Engineer: The target is a GyrI-like small molecule binding domain-containing protein from Streptomyces: MRYRIVEKEEFRVVGRKARVPLVHEGGNPAIAGFVRGIGPETLGRITALSDQGPAGIVGVSDRLDPSRAEGTELDYHHGVVTCAEAPEDMDVLAVPAGI

The starting design is a 94-residue minibinder: MFKFDLSEEKQDEFINIIIKLLIDLKDVFNTDGIYLIFEFEDDDKDVYFGIYVPENKEYIIWTFKNGEKMYKFAKELYKNREKIIEEIKKIIKQ

Predicted complex (target, then binder):
């Protein structure tokens, strides 16, 4: 499988997030329900903010419980990579560089 | 809600596979500073899956013709994750 390596400085993901349980087998109903519940109007507003690569809607996970045990929690972000100011009703994930 | 060419069940499974892979990568590299990023796009362009390594300022990107191919790749990657982790180690340590 071919891959590319691209240089990227720090970036932000702006969209919506949910604190969800970690599920080791199959799908994750909490994430599924969260994503399906965003709705087309809000998703359109999120999509319109996209102004950097990677383009489009992205999924990013963060703040996992150190134990990584089933049922512990993590943040799932569903958003776009952007430099735009985040609306008050949206969540921001800052992804640093050089950590 | 997604303009992804995968069924909703496969989308749900794919997202969870990526989270499990992220856990393994964070454990192997002993860091919280690795991010897995995947794109949900409509059918009119390629989709991608990526690993961002903040320490290296590097984004490793695989591109696929559609979500079904990306889903199959993710399953194979997770199934063979020890092998792929070693390959990623070689790439990142450059």
């Amino acid at each position: 499988m071919r891959y590319r390596i691209v240089e990227k400085e720090e970036f932000r993901v702006v969209g919506r997030k949910a604190r969800v349980p970690l599920v080791h087998e199959g799908g994750n109903p909490a994430i599924a329900g969260f994503v399906r519940g965003i709705g087309p109007e809000t998703l359109g507003r999120i999509t319109a903010l996209s102004d950097q690569g990677p383009a489009g809607i992205v999924g990013v996970s963060d703040r996992l419980d150190p134990s990584r045990a089933e049922g512990t929690e993590l943040d799932y972000h569903h958003g776009v990579v952007t430099c735009a100011e985040a609306p008050e009703d949206m969540d921001v994930l800052a992804v640093p560089a050089g950590i | 809600m997604f303009k992804f060419d995968l069924s909703e069940e496969k989308q749900d499974e794919f997202i969870n596979i990526i989270i499990k892979l992220l856990i393994d990568l964070k454990d192997v590299f002993n860091t919280d500073g690795i991010y897995l990023i995947f794109e949900f796009e409509d059918d009119d362009k390629d989709v991608y899956f990526g690993i961002y390594v903040p320490e290296n300022k590097e984004y490793i990107i695989w591109t696929f013709k559609n979500g079904e191919k990306m889903y199959k790749f993710a399953k194979e990657l997770y199934k063979n994750r020890e092998k792929i982790i070693e390959e990623i180690k070689k790439i990142i340590k450059q």

How does it sit?

Analyst: Its first helix lies against the target's loop around Val23 and reaches Arg68. Its first strand pairs with the target backbone at Gly59, and its third strand runs along target Arg4 to Lys8. These structures and all the binding effects are computed, not measured, and may be mistaken.

Engineer: Binder loop residue Phe40 touches target Ile57 and shares a backbone hydrogen bond with it. Is leucine in its place an upgrade?

Analyst: No, it's predicted to be a sideways move. Leucine keeps both contacts, so the ring seems dispensable here. Phe40 stays.

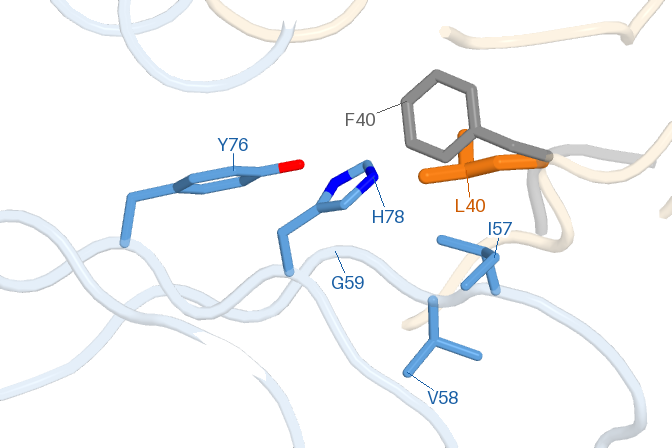
Leucine in place of Phe40 near target Ile57 and His78, with the old side chain gray, the new one orange and target residues blue. Dashes in these pictures mark polar contacts in a single prediction; the text follows the consensus of the predictions, so the two can differ.

Engineer: Asn16, in the binder's first helix, hydrogen-bonds to the backbone of target Val23 and Gly26. Gain, loss or no change from isoleucine there?

Analyst: A large predicted loss, with no reliable placement of the binder. Isoleucine's side chain cannot make those bonds, which probably anchor the helix.

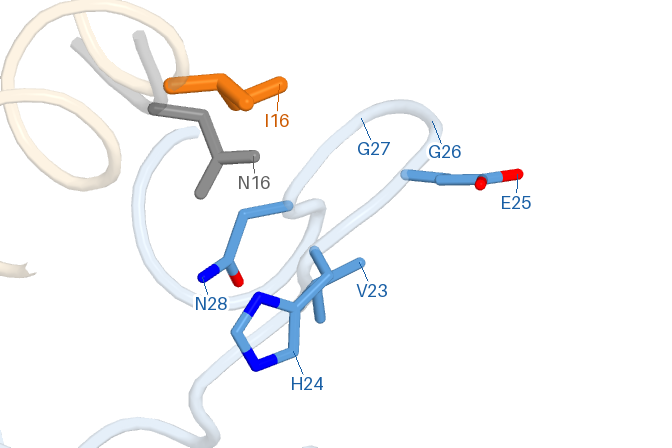
Isoleucine in place of Asn16, beside target Val23 to Asn28.

Engineer: Phe73, in the binder's second helix, rests against target Met1. How does leucine there alter recognition?

Analyst: Predicted recognition worsens sharply, and the binding arrangement becomes uncertain. The larger ring may be needed to cradle that methionine or support the binder's fold.

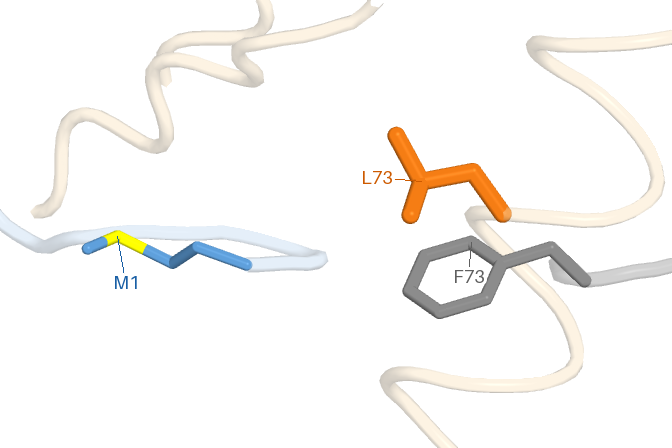
Leucine in place of Phe73, with target Met1.

Engineer: Trp62, on the binder's third strand, contacts target Met1 and Tyr3. What's the likely effect of phenylalanine there?

Analyst: Likely a gain in binding, and this variant becomes the parent sequence. Phenylalanine touches the same residues, so the contacts don't explain it; perhaps the smaller ring fits more easily.

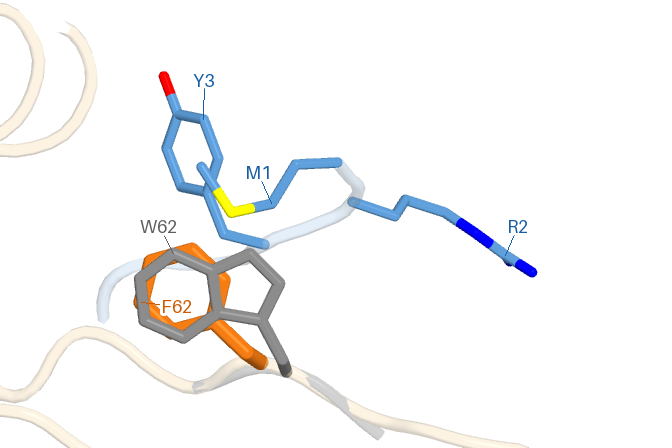
Phenylalanine in place of Trp62, beside target Met1, Arg2 and Tyr3.

Engineer: Would glutamate in place of that Phe62, against target Met1 and Tyr3, bind weaker or stronger?

Analyst: Much weaker, the prediction says, and no convincing complex emerges. Burying a charge against those largely nonpolar side chains is probably costly.

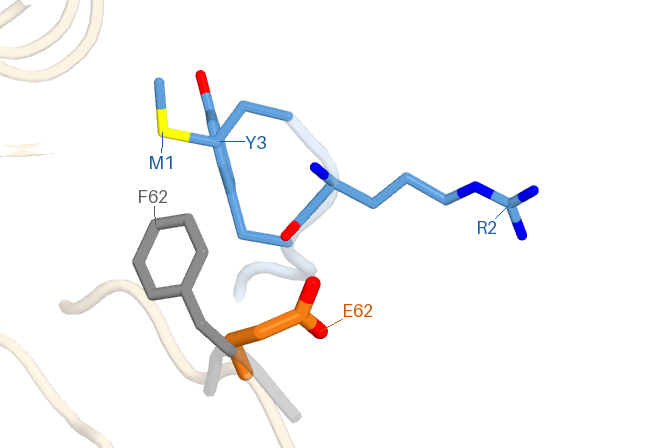
Glutamate in place of Phe62, with target Met1 to Tyr3.

Engineer: The binder's first-helix Lys26 only grazes target Leu64 and Arg68, while its first-strand Ile37 meets target Phe11, Val58 and Val60. What happens to affinity with arginine in place of Lys26 and leucine in place of Ile37?

Analyst: Predicted affinity rises, and both mutations join the parent sequence. Arg26 forms a salt bridge with target Asp62, Leu37 adds target Pro54 to its hydrophobic contacts, and binder Ile61 picks up target Val6. Charge pairing, closer packing or both could be responsible.

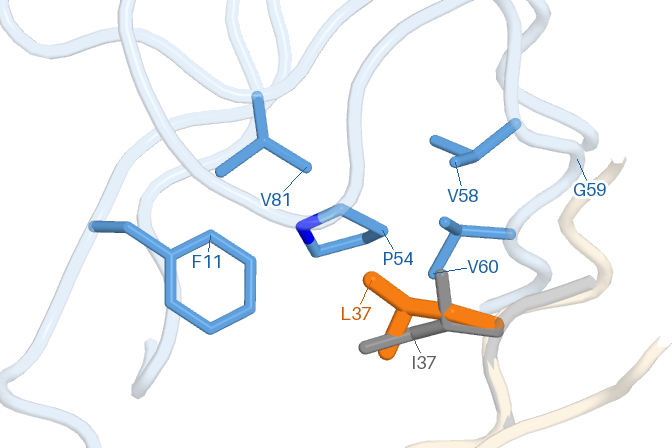
Leucine in place of Ile37, among target Phe11, Pro54, Val58 and Val60.

Engineer: Binder Phe62 covers target Met1 and Tyr3, and Tyr78, in the binder's second helix, hydrogen-bonds to target Glu25. Is asparagine in place of Phe62, with aspartate in place of Tyr78, an upgrade?

Analyst: No, it's a steep predicted downgrade. Asn62 merely brushes target Arg2 and Tyr3, and Asp78 has no lasting partner. Lost nonpolar packing at position 62 would fit the glutamate result, though either mutation could contribute.

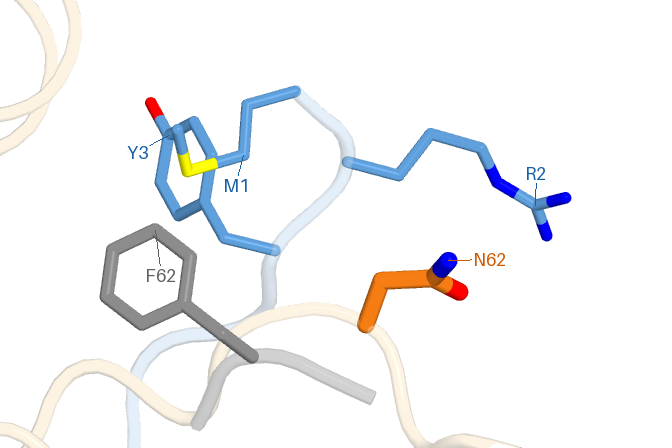
Asparagine in place of Phe62, near target Met1 to Tyr3.

Engineer: Phe38, on the binder's first strand, makes a backbone hydrogen bond with target Gly59. Gain, loss or no change from leucine there?

Analyst: A predicted gain, carried into the parent sequence. Leucine keeps the bond and also settles against Gly59. Glycine leaves the backbone exposed, and a smaller side chain may sit more snugly over it.

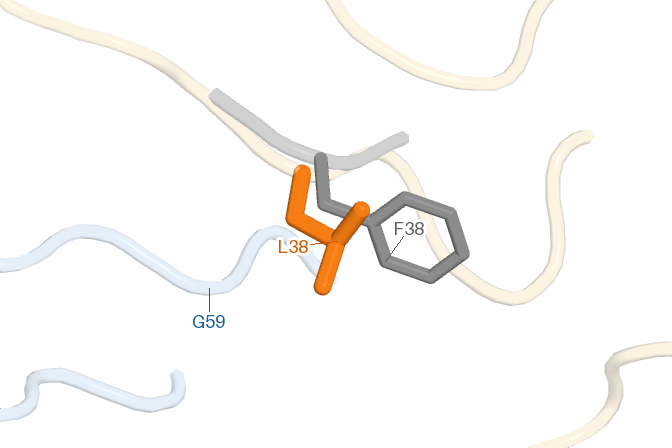
Leucine in place of Phe38, beside target Gly59.

Engineer: Lys20, in the binder's first helix, hydrogen-bonds to the backbone of target His24. How does asparagine there alter recognition?

Analyst: Modelled recognition worsens greatly. Asparagine touches His24 but bonds to the backbone of target Val23 instead, while binder Tyr35 loses target Asp62 and Leu93. The shorter side chain may shift how the binder sits.

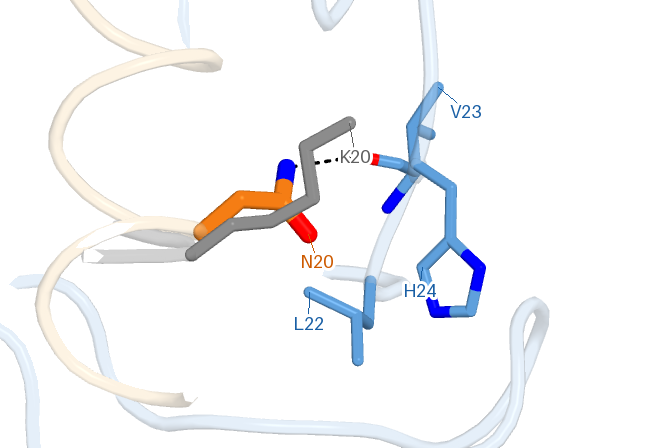
Asparagine in place of Lys20, near target Leu22, Val23 and His24.

Engineer: On that same helix, Leu22 touches target Ser61 and Asp24 forms a salt bridge with target Arg68. What's the likely effect of asparagine in place of Leu22 and valine in place of Asp24?

Analyst: Likely a heavy loss in predicted binding. Asn22 hydrogen-bonds to Ser61, but the salt bridge goes, and binder Tyr35 again loses those contacts. The new bond apparently cannot compensate, though the two mutations' effects can't be separated.

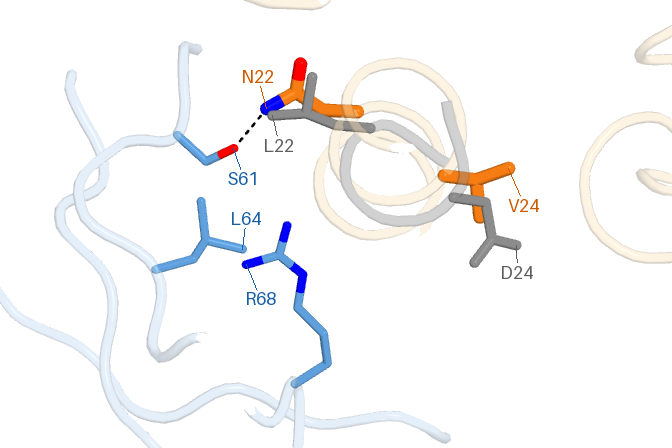
Asparagine in place of Leu22 and valine in place of Asp24, near target Ser61, Leu64 and Arg68.

Engineer: Binder Arg26 pairs with target Asp62. Would a variant with phenylalanine there bind weaker or stronger?

Analyst: Far weaker is the expectation, with no dependable bound position. A rigid, neutral ring cannot form the salt bridge and probably suits this charged patch poorly.

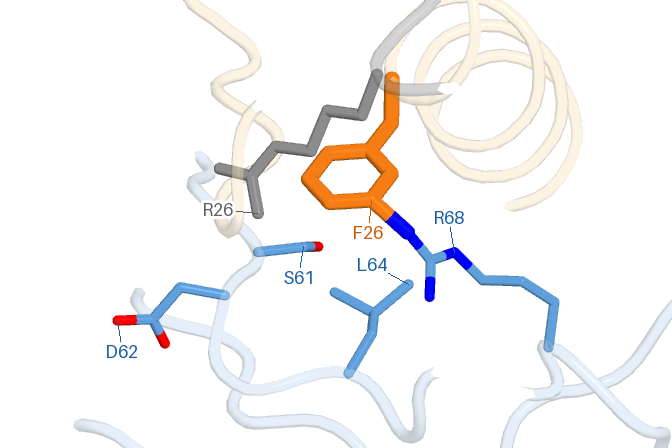
Phenylalanine in place of Arg26, with target Asp62, Leu64 and Arg68.

Engineer: Glu39, on the binder's first strand, leans on target Pro54. What happens to affinity with lysine there?

Analyst: Computed affinity holds steady, so Glu39 stays. Lysine keeps that contact and hydrogen-bonds to the backbone of target Ala55. Charge seems to matter little here.

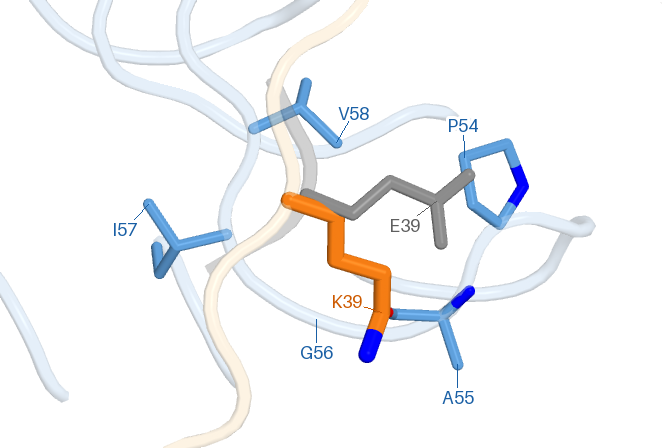
Lysine in place of Glu39, beside target Pro54 to Val58.

Engineer: Lys57, on the binder's third strand, pairs backbones with target Lys8, forms a salt bridge with target Glu9 and touches target Ala97. Is arginine there an upgrade?

Analyst: No, a predicted sideways move, and Lys57 stays. Arginine keeps those partners and adds a hydrogen bond to the backbone of target Gly98. Either positive side chain appears sufficient.

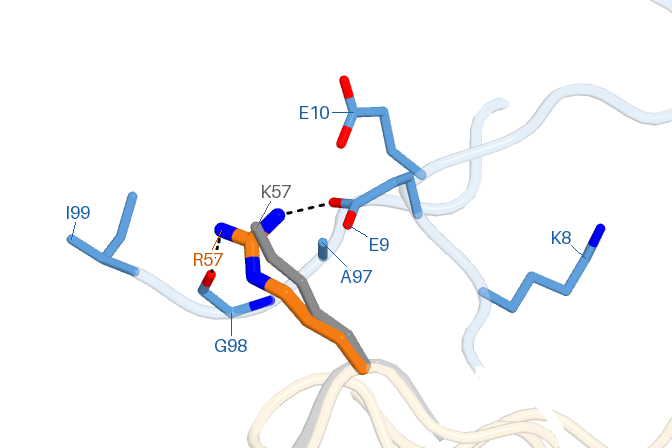
Arginine in place of Lys57, near target Lys8, Glu9, Ala97 and Gly98.

Engineer: Ile23, in the binder's first helix, nestles among target Leu22, Leu64 and Arg68. Gain, loss or no change from lysine there?

Analyst: A large computed loss, leaving the binder's placement unresolved. Lysine would put a positive charge beside two leucines and an arginine, which is probably unfavorable on both counts.

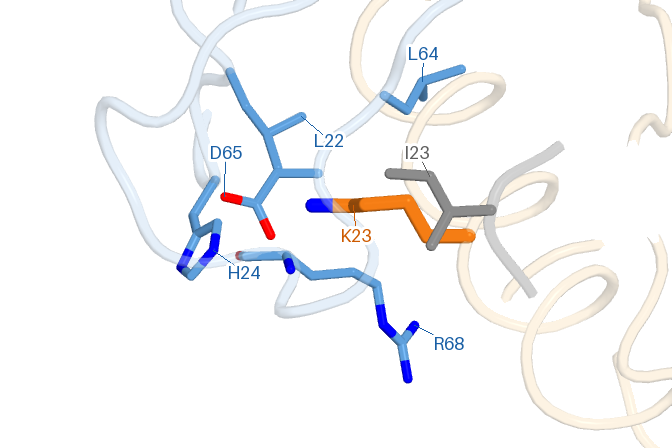
Lysine in place of Ile23, overlaid on the parent sequence's pose, near target Leu22, Leu64 and Arg68.

Engineer: Binder Leu22 touches target Ser61. Binder Phe40, still backbone-bonded to target Ile57, now contacts target Ile57 to Gly59 and His78. How do valine in place of Leu22 and tyrosine in place of Phe40 alter recognition?

Analyst: Predicted recognition worsens. Val22 makes no stable contact, Tyr40 keeps only its packing against Ile57, and binder Tyr35 trades target Asp62 and Leu93 for Pro96 and Ala97. Valine may be too short, or the added hydroxyl awkward to accommodate.

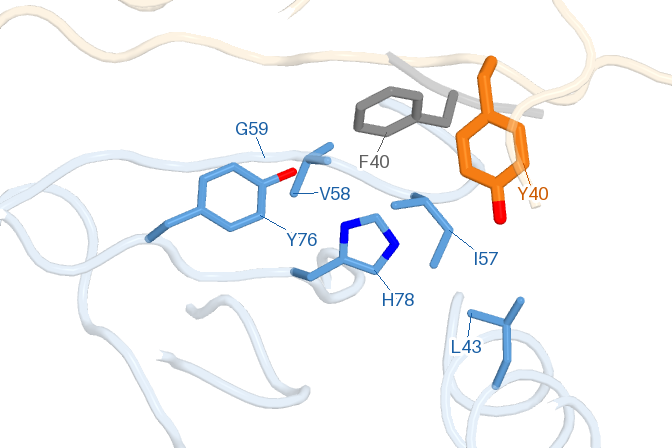
Tyrosine in place of Phe40, near target Ile57 to Gly59 and His78.

Engineer: What's the likely effect of asparagine in place of binder Glu39, which lies against target Pro54?

Analyst: Likely no real change in modelled binding, so it isn't kept. Asparagine hydrogen-bonds to the target backbone at Ala55 and Ile57 and touches target Val58. As with lysine, the new bonds may simply replace bonds to water.

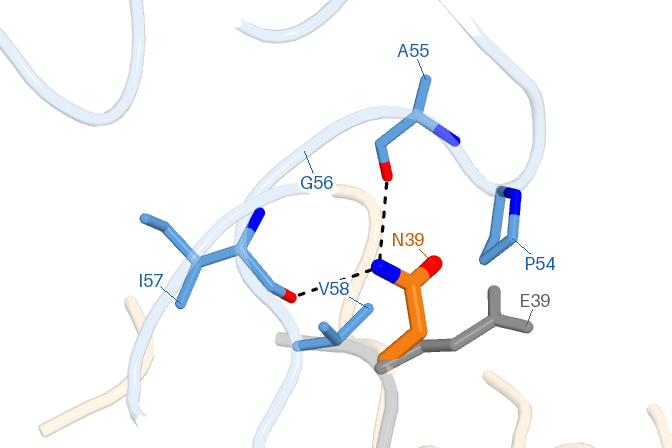
Asparagine in place of Glu39, beside target Pro54 to Val58.

Engineer: Tyr52, on the binder's second strand, hydrogen-bonds to the backbone of target Lys8 and Glu9 and lies against target Lys8, Phe11 and Val95. Would leucine there bind weaker or stronger?

Analyst: Much weaker, by prediction, with no trustworthy docking position. Leucine lacks both ring and hydroxyl, so it probably cannot combine the packing with the hydrogen bonds.

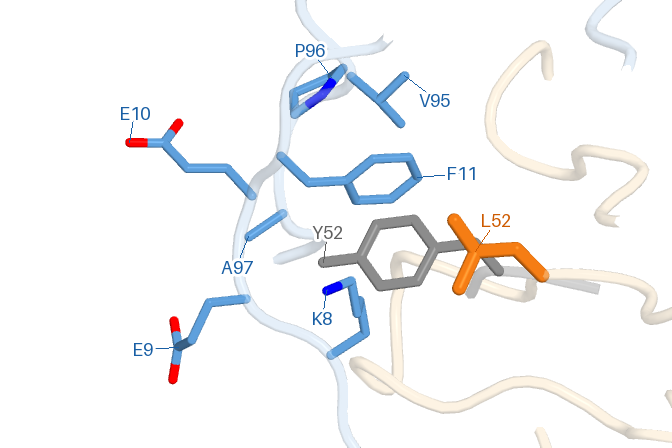
Leucine in place of Tyr52, with target Lys8, Glu9, Phe11 and Val95.

Engineer: The binder's third-strand Glu58 touches target Ile5, and its loop residue Lys65 hardly reaches target Arg2. What happens to affinity with valine in place of Glu58 and glutamate in place of Lys65?

Analyst: Expected affinity falls. Val58 only skims target Ile5 and Val6, Glu65 makes no persistent contact, and binder Tyr35 and Ile61 lose contacts too. The strand may sit less closely, but neither mutation is isolated.

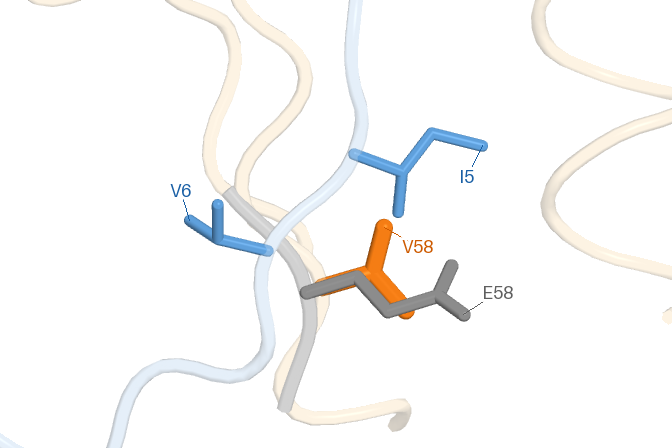
Valine in place of Glu58, beside target Ile5 and Val6.

Engineer: Which design comes out best?

Analyst: The one carrying Arg26, Leu37, Leu38 and Phe62, predicted to bind far better than the start, with a confidently modelled interface: MFKFDLSEEKQDEFINIIIKLLIDLRDVFNTDGIYLLLEFEDDDKDVYFGIYVPENKEYIIFTFKNGEKMYKFAKELYKNREKIIEEIKKIIKQ

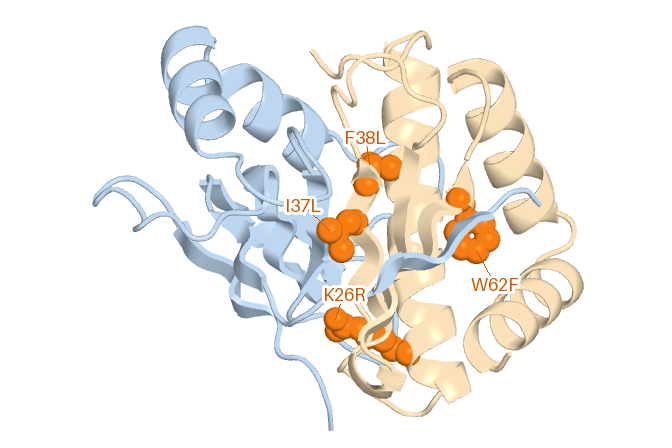
The final complex, target pale blue and binder pale orange, with side chains that differ from the start as orange spheres.

Engineer: What does this target want from a binder?

Analyst: The predictions favor strands paired with the target backbone and lined with well-fitted hydrophobic side chains: leucines at binder positions 37 and 38, and phenylalanine at 62. Binder Phe73 and Ile23 add nonpolar packing from the helices. They also favor binder Asn16, Lys20 and Tyr52 hydrogen-bonding to the target backbone, and Arg26 facing target Asp62.

Binder positions 39, 40 and 57 tolerate some change, though extra hydrogen bonds at 39 and 57 bring no predicted benefit. The predictions argue against charges at 23 or 62, trading the rings at 52 or 73 for leucine, and disturbing the first helix's polar anchors.